# Shaping a minibinder against StrG

A proline sits at the end of a short strand near the N-terminus of StrG, a streptomycin biosynthesis enzyme from actinomycetes. That strand, its flanking loops and a nearby helix form the site for a 63-residue minibinder.

Target: MLNKLIVPYDKQRFDFAAVMSAATGVPDLAQWHHHHAPAEAEEPPGFGDQASAMHQKLYGIEEISSLYREFVLTVITELVGEDVRYQHVPNWRIQLPGRHGVGSYHRDRSGGHNPCEITFWVPLTDVTSENCLWVESSEGAEDFRPYPMRYGQMLAFDSANLMHGNVRNASDRTRVSFDFRVIPASVFHDGLVTPHHTGVDGPIQWHASRSAQRTGGART

Starting binder: MKIRIRIKIDDDDVFILEEDVDSEDEIKLALKLFRKMLKYIRKSFSDDDKKKKKIKITIEIED

Here is the predicted structure of the unmutated complex.
Amino acid sequence: MLNKLIVPYDKQRFDFAAVMSAATGVPDLAQWHHHHAPAEAEEPPGFGDQASAMHQKLYGIEEISSLYREFVLTVITELVGEDVRYQHVPNWRIQLPGRHGVGSYHRDRSGGHNPCEITFWVPLTDVTSENCLWVESSEGAEDFRPYPMRYGQMLAFDSANLMHGNVRNASDRTRVSFDFRVIPASVFHDGLVTPHHTGVDGPIQWHASRSAQRTGGART
Amino acid sequence: MKIRIRIKIDDDDVFILEEDVDSEDEIKLALKLFRKMLKYIRKSFSDDDKKKKKIKITIEIED
């Protein structure tokens, strides 16, 4: 039923950009192209953009991983309206000026994702039509439209069924974002597929959320 | 057909909902979701505003 939803979140409480800036030493994420060693931005041939050293560093930062989990357990569960199974490790993305990231338009079910998945795309930099995500209006329309937004907004959409992709970053600013998937608990079952994670080795790990307090309590 | 609901504050899109709708009942569901989302985003309109802001809500139905 959901096609696309752009909605704000409390970025003062969930200031991913400030946490990432502090942990990486990049003072303005949109200027990251001025703050990395050249080798860190090398994209190994035959691997996705997330294989670069600058992307892989993000997966080692506990502070942003912890904030992500809190964000899912509070903001995302409230928005969905029930507990979810969520992608334990999100996809962290850096798109320097002139880079494509994942350049081909696709729908995620063609890559082994479940049709019941809801994808959240969360920019940590302002995005314009020069570097935002482009999504078709309805399944099969192929009339890709831009979805610009500001830091503190996120896109929830049906990425399993709607074709989507990046354009080449034609701006003079770096785009930094993360994305992740959830499955509402009411539709989750053990027969669902476990897609490959594109940013780290192995399959997506589906963790249960709970309606319990944000204390880091046990999950089952 | 498609329904699009937007909220702009001072020309910035702060909320966009797009749904495929094929009946009056599906339009009603989209409007219920919009109403639920208004509660979620109302806090962004509150006390950090020292002055009136221009708020524009647009509802469009496309074939």
């Amino acid at each position: 039923m959901l096609n696309k939803l752009i909605v704000p979140y409390d970025k003062q409480r969930f200031d991913f950009a400030a946490v990432m800036s502090a942990a990486t030493g990049v003072p303005d994420l949109a200027q990251w192209h001025h703050h990395h060693a050249p080798a860190e931005a090398e994209e190994p041939p035959g691997f996705g953009d997330q294989a670069s050293a600058m992307h892989q560093k993000l997966y080692g930062i506990e502070e942003i991983s912890s904030l992500y989990r809190e964000f899912v357990l509070t903001v995302i569960t409230e928005l969905v309206g029930e507990d979810v199974r969520y992608q334990h490790v999100p996809n962290w993305r850096i798109q320097l000026p002139g880079r494509h990231g994942v350049g081909s338009y696709h729908r995620d079910r063609s890559g082994g994702h479940n049709p019941c998945e809801i994808t959240f795309w969360v920019p940590l930099t302002d995005v314009t039509s020069e570097n935002c995500l482009w999504v078709e209006s309805s399944e099969g329309a192929e009339d890709f439209r831009p979805y610009p937004m500001r830091y503190g907004q996120m896109l929830a959409f049906d990425s399993a069924n709607l074709m989507h992709g990046n354009v080449r970053n034609a701006s003079d600013r770096t785009r930094v974002s993360f994305d992740f998937r959830v499955i509402p608990a009411s539709v989750f079952h053990d027969g669902l597929v476990t897609p490959h994670h594109t940013g780290v080795d192995g399959p997506i790990q589906w963790h249960a959320s709970r309606s319990a307090q944000r204390t880091g309590g046990a999950r089952t | 057909m498609k329904i699009r609901i937007r909220i702009k504050i001072d020309d910035d899109d702060v909320f966009i909902l797009e749904e495929d709708v094929d009946s009056e009942d599906e339009i009603k569901l989209a409007l219920k979701l919009f109403r639920k989302m208004l509660k979620y985003i109302r806090k962004s309109f509150s006390d950090d505003d020292k002055k009136k802001k221009k708020i524009k809500i647009t509802i469009e139905i496309e074939d």

The binder's second strand pairs with the target's, I16 and E18 making backbone hydrogen bonds to target I6 and K4. The binder's helix lies against target L5, V7, L79 and that proline, P8.

Every structure and outcome here is computed, and none has been checked by experiment. Each variant is built on the baseline, the best design so far, and compared with it.

## 1. M37→V

Introduced into this binder, M37→V is a large predicted setback. The helix methionine rests on target L5 and L79, and with valine no reliable complex emerges. Valine is shorter and less comfortable in helices, so it probably cannot bridge those leucines.

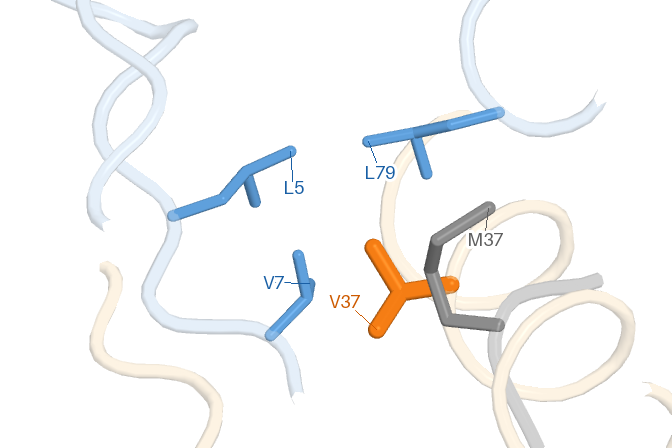
M37→V near target L5, V7 and L79, with the old side chain gray, the new one orange and target residues blue. Here and below, any dashes link polar atoms that lie close in one sampled model; the discussion ignores those that don't recur across predictions.

## 2. S44→L

The outcome of S44→L is a predicted gain in binding. Serine, further along the helix, only grazes target P8, while leucine reaches P8, Y9 and D10. Covering the proline ring with a larger nonpolar group is the likely benefit. L44 joins the baseline.

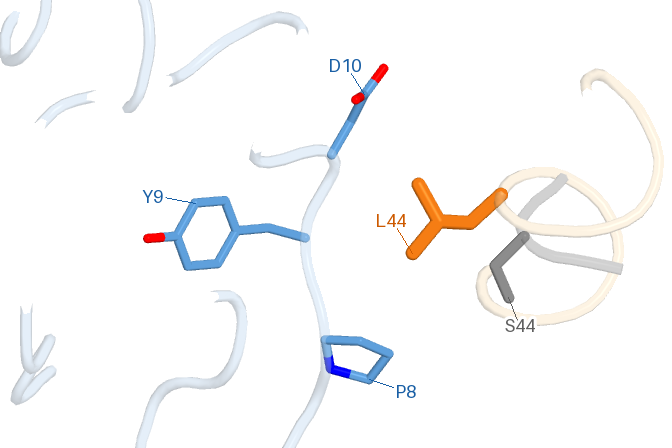
S44→L beside target P8, Y9 and D10, with the old binder superposed on the new pose.

## 3. V14→L and E19→Y

With V14→L and E19→Y set against the baseline, the predicted advantage goes heavily to the baseline. Both lie on the pairing strand. L14 settles on target P8, which valine only brushed. Y19 keeps contact with target L2 and adds M1, but trades glutamate's hydrogen bonds to the L2 and N3 backbone for a bond to M1. Binder I41 also leaves P8, and D20 loses target S138. Extra bulk may disturb the fit, though neither change can be singled out.

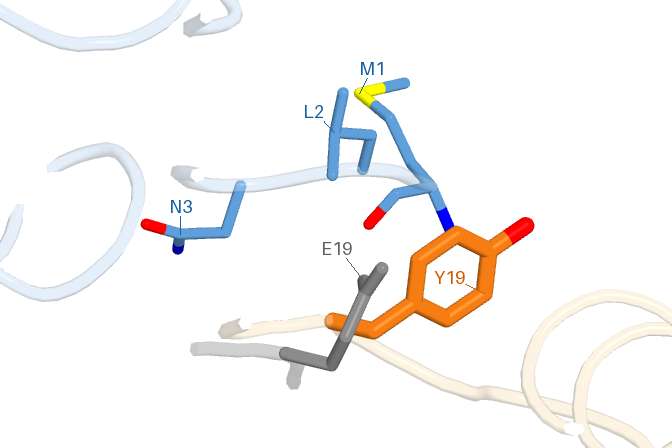
E19→Y beside target M1, L2 and N3.

## 4. L44→A

L44→A leaves the binder a far weaker one in the model, with no dependable pose. Alanine is too short to replace leucine against target P8, Y9 and D10, which supports the value of reach here. The original serine was small too, however, so lost contact may not explain the whole drop.

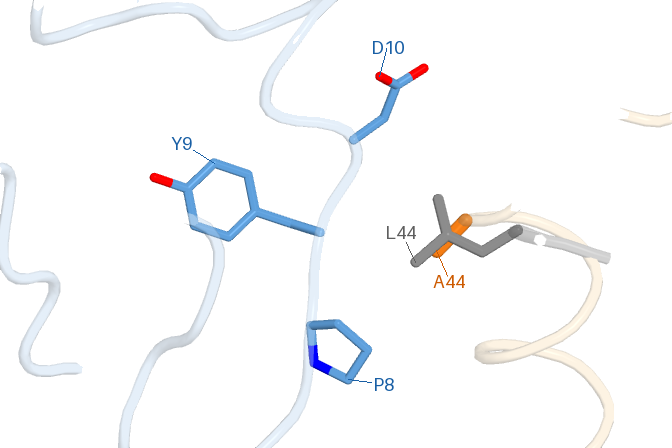
L44→A near target P8, Y9 and D10, with the variant superposed on the earlier pose.

## 5. D12→N and E19→S

Try D12→N with E19→S, and modelled binding holds steady. N12, on the pairing strand, hydrogen-bonds to target R150, which aspartate hardly reaches in this baseline. S19 gives up glutamate's contacts with target L2 and N3 and bonds to the M1 backbone. The effects may cancel or both be small, and neither change is kept.

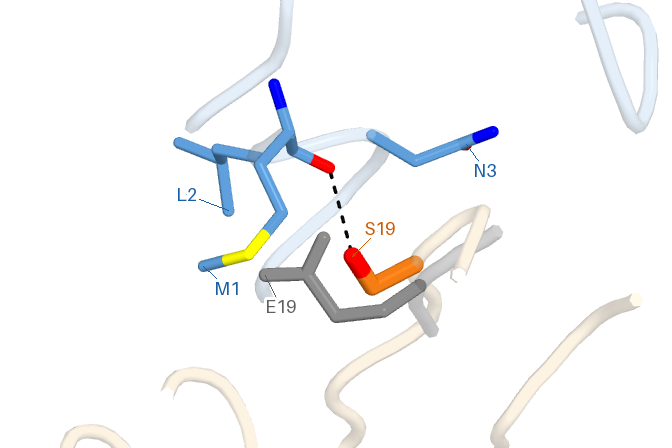
E19→S beside target M1, L2 and N3.

## 6. L29→F

If L29→F is introduced, binding is expected to improve. This helix leucine has no lasting target contact, whereas phenylalanine lies against target M1 and L2, plausibly sheltering their greasy side chains. Elsewhere, binder E62 gains a salt bridge to target R145 and I41 slips off P8, so the ring's own contacts may be only part of the story. F29 is carried forward.

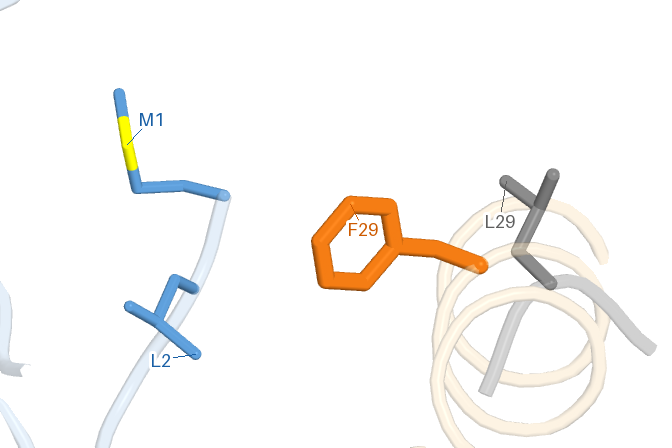
L29→F beside target M1 and L2.

## 7. L17→G and E18→G

Made together, L17→G and E18→G are a severe predicted setback, and no credible complex forms. In the baseline, L17 leans on target L5. E18 pairs with the target K4 backbone, forms a salt bridge with its side chain and hydrogen-bonds to Y147. Adjacent glycines remove both side chains and probably loosen the strand itself.

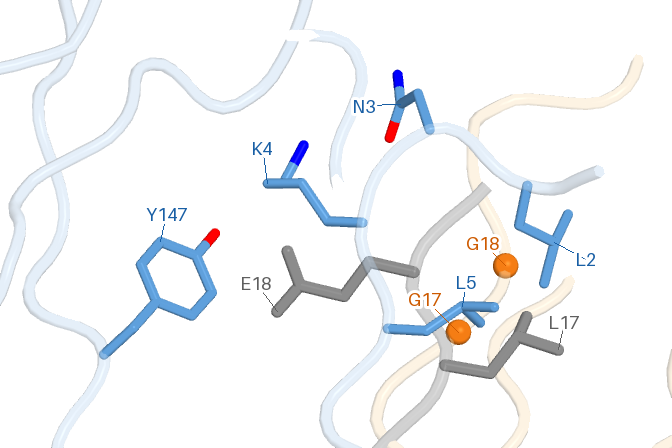
L17→G and E18→G near target L2, N3, K4, L5 and Y147.

## 8. I5→Q

The outcome of I5→Q is a large predicted loss of binding. Neither residue has steady target contact from this spot on the first strand, so direct contacts don't explain it. A polar group may unsettle the binder's core, which would fit binder K2 losing target S137 and E18 fitting less closely against K4.

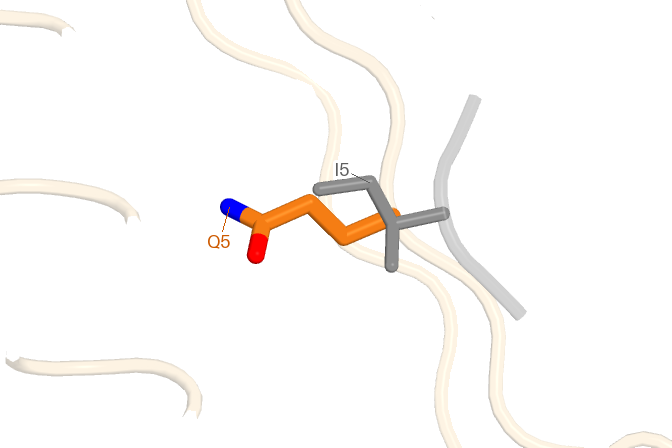
I5→Q, with no target residue close enough to be drawn.

## 9. E19→Q and K43→R

Comparing E19→Q plus K43→R with the baseline, the model favors the variant. Q19 keeps glutamate's contacts with target L2 and N3 and adds a hydrogen bond to the M1 backbone, a job suited to an amide that both donates and accepts. On the helix, R43 preserves lysine's salt bridge to target E78. The credit cannot be divided, and both enter the baseline.

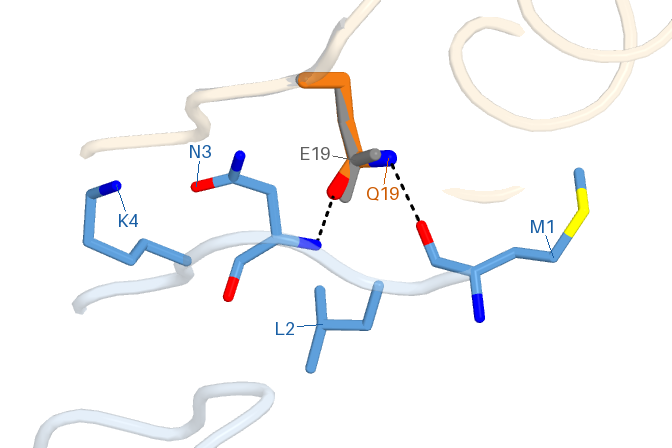
E19→Q beside target M1, L2, N3 and K4.

## 10. E18→M and D20→K

E18→M with D20→K leaves an equally good binder, as predicted by the model. M18 loses the salt bridge to target K4 and the hydrogen bond to Y147, yet still lies against both and keeps the backbone pairing. K20 replaces aspartate's bonds to target N3 and S138 with a bond from its own backbone to N3. Strand pairing and side-chain contact seem to matter more than these charges. The baseline stays.

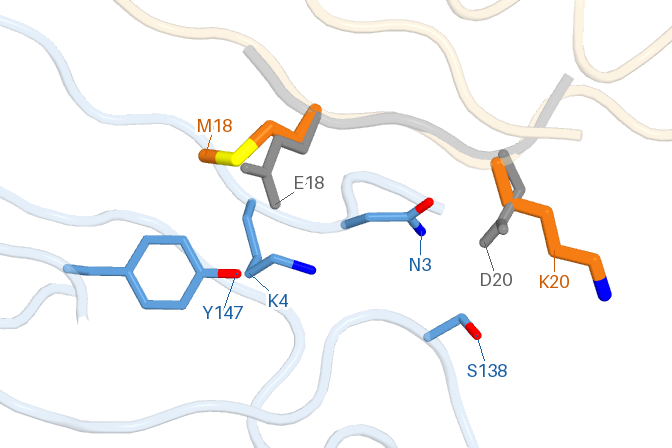
E18→M and D20→K among target N3, K4, S138 and Y147.

## 11. D12→Q and L33→N

Try D12→Q with L33→N, and predicted binding drops. Q12 hydrogen-bonds to target R150, which aspartate scarcely reaches. On the helix, N33 loses leucine's light touch on target L2. Since a similar amide at 12 was tolerated in variant 5, suspicion falls on the polar, helix-unfriendly N33, although it is not tested alone.

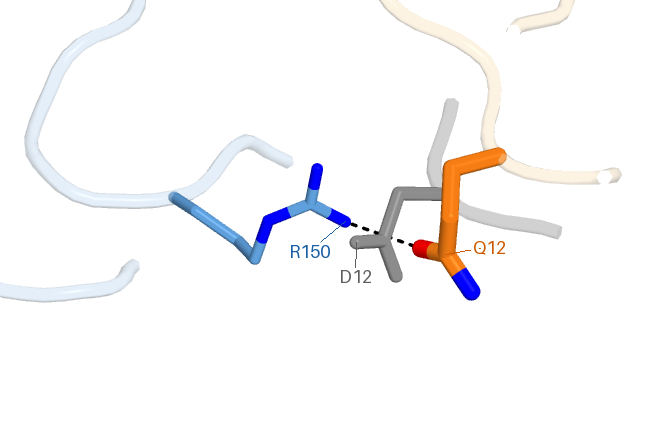
D12→Q beside target R150.

## 12. Y40→F

If Y40→F is introduced, binding is expected to weaken sharply. The helix tyrosine contacts target V7, E78 and L79 and hydrogen-bonds to the P8 backbone. Phenylalanine lacks the hydroxyl and touches only P8. That bond probably holds the ring in place between the target's strand and helix.

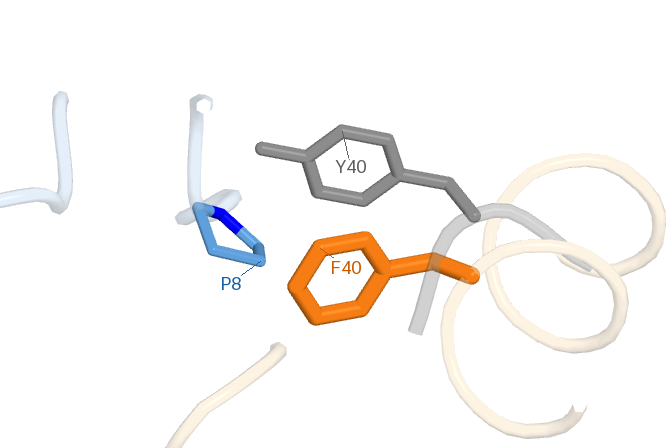
Y40→F beside target P8, with the old binder superposed on the new pose.

## 13. F15→L and F29→L

Introduced together, F15→L and F29→L are predicted to be neutral. L15, on the pairing strand, covers target L5 and V7 as phenylalanine did. L29 loses target L2 and only skims M1, while binder I41 regains P8. Given variant 6, undoing F29 should cost something, so either L15 compensates or the ring's benefit depends on context. The baseline keeps both phenylalanines.

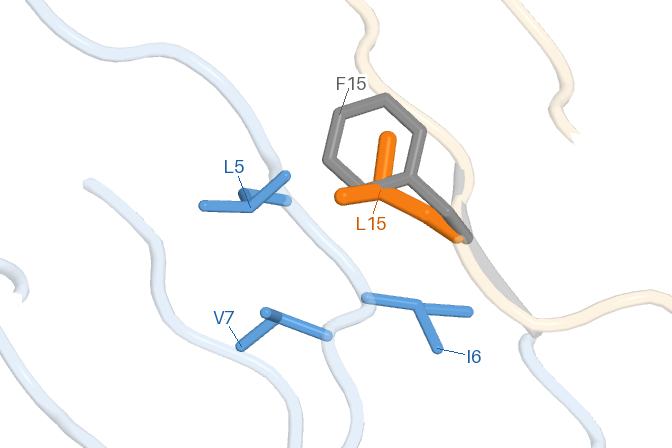
F15→L beside target L5, I6 and V7.

## 14. K2→Y

The outcome of K2→Y is no real change in computed binding. This first-strand lysine hydrogen-bonds to target S137 but sits near the like-charged R145. Tyrosine removes that repulsion, still touches S137 and bonds to target K4 instead. It looks like an even trade, and K2 stays.

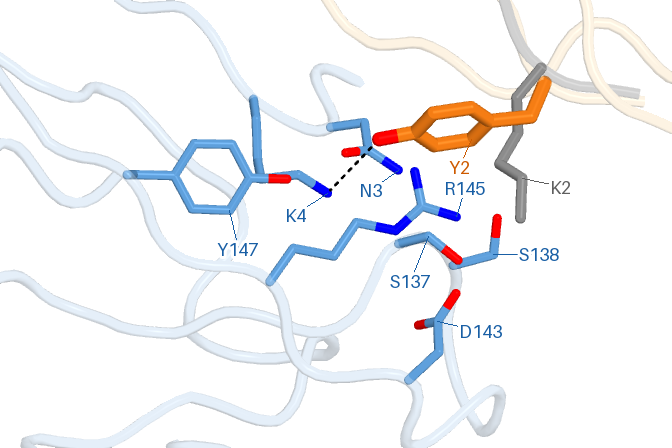
K2→Y among target N3, K4, S137, S138, D143, R145 and Y147.

## 15. Q19→N

Q19→N against the baseline is a predicted tie. The shorter amide makes the same hydrogen bonds to the target M1 and N3 backbone and still contacts L2 and N3, suggesting some freedom in length. Q19 is retained.

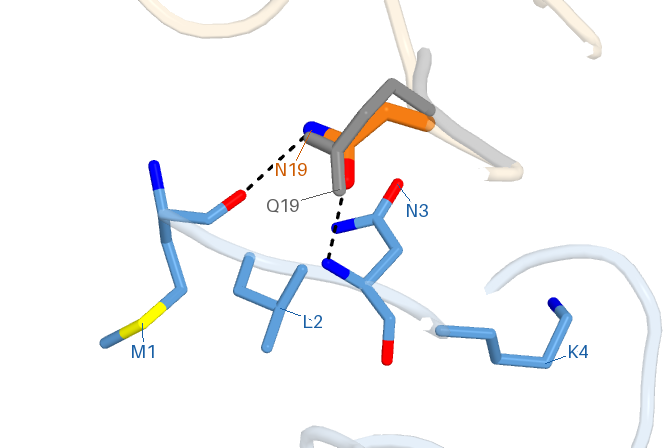
Q19→N beside target M1, L2, N3 and K4.

## What this target wants

The best design comes from variant 9 and carries S44→L, L29→F, E19→Q and K43→R. It has a confidently modelled interface and is predicted to bind far better than the starting binder.

Final binder: MKIRIRIKIDDDDVFILEQDVDSEDEIKFALKLFRKMLKYIRRLFSDDDKKKKKIKITIEIED

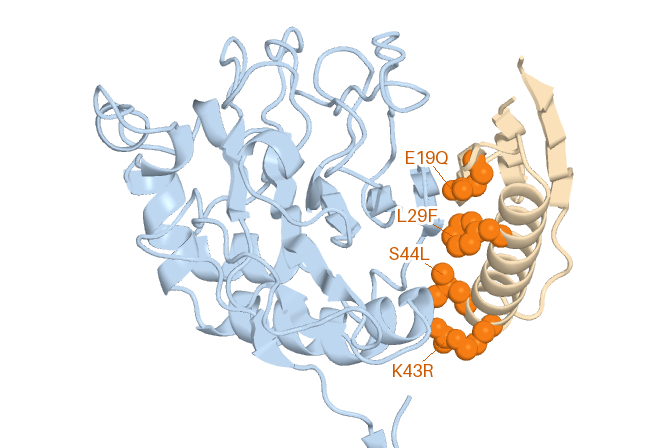
The final complex, with the target pale blue, the binder pale orange and side chains that differ from the start as orange spheres.

The predictions favor a firm binder strand paired with target K4 through I6, with hydrophobic residues at binder positions 15 and 17 covering target L5 and V7. On the binder's helix, they favor methionine's reach at 37 toward target L5 and L79, tyrosine with its hydroxyl at 40, and leucine at 44 over target P8. Phenylalanine at 29 helps against target M1 and L2, though perhaps not in every context.

Around the rim, they favor an amide at binder 19 together with arginine at 43 facing target E78. Binder positions 2, 12, 18 and 20 look more forgiving, mostly on the evidence of paired changes.

The model argues against shrinking binder residues 37 or 44, removing the Y40 hydroxyl, putting glycines in the pairing strand, or enlarging 14 and 19 together. It also disfavors polar replacements for I5 and possibly L33, even though they have little or no contact with the target.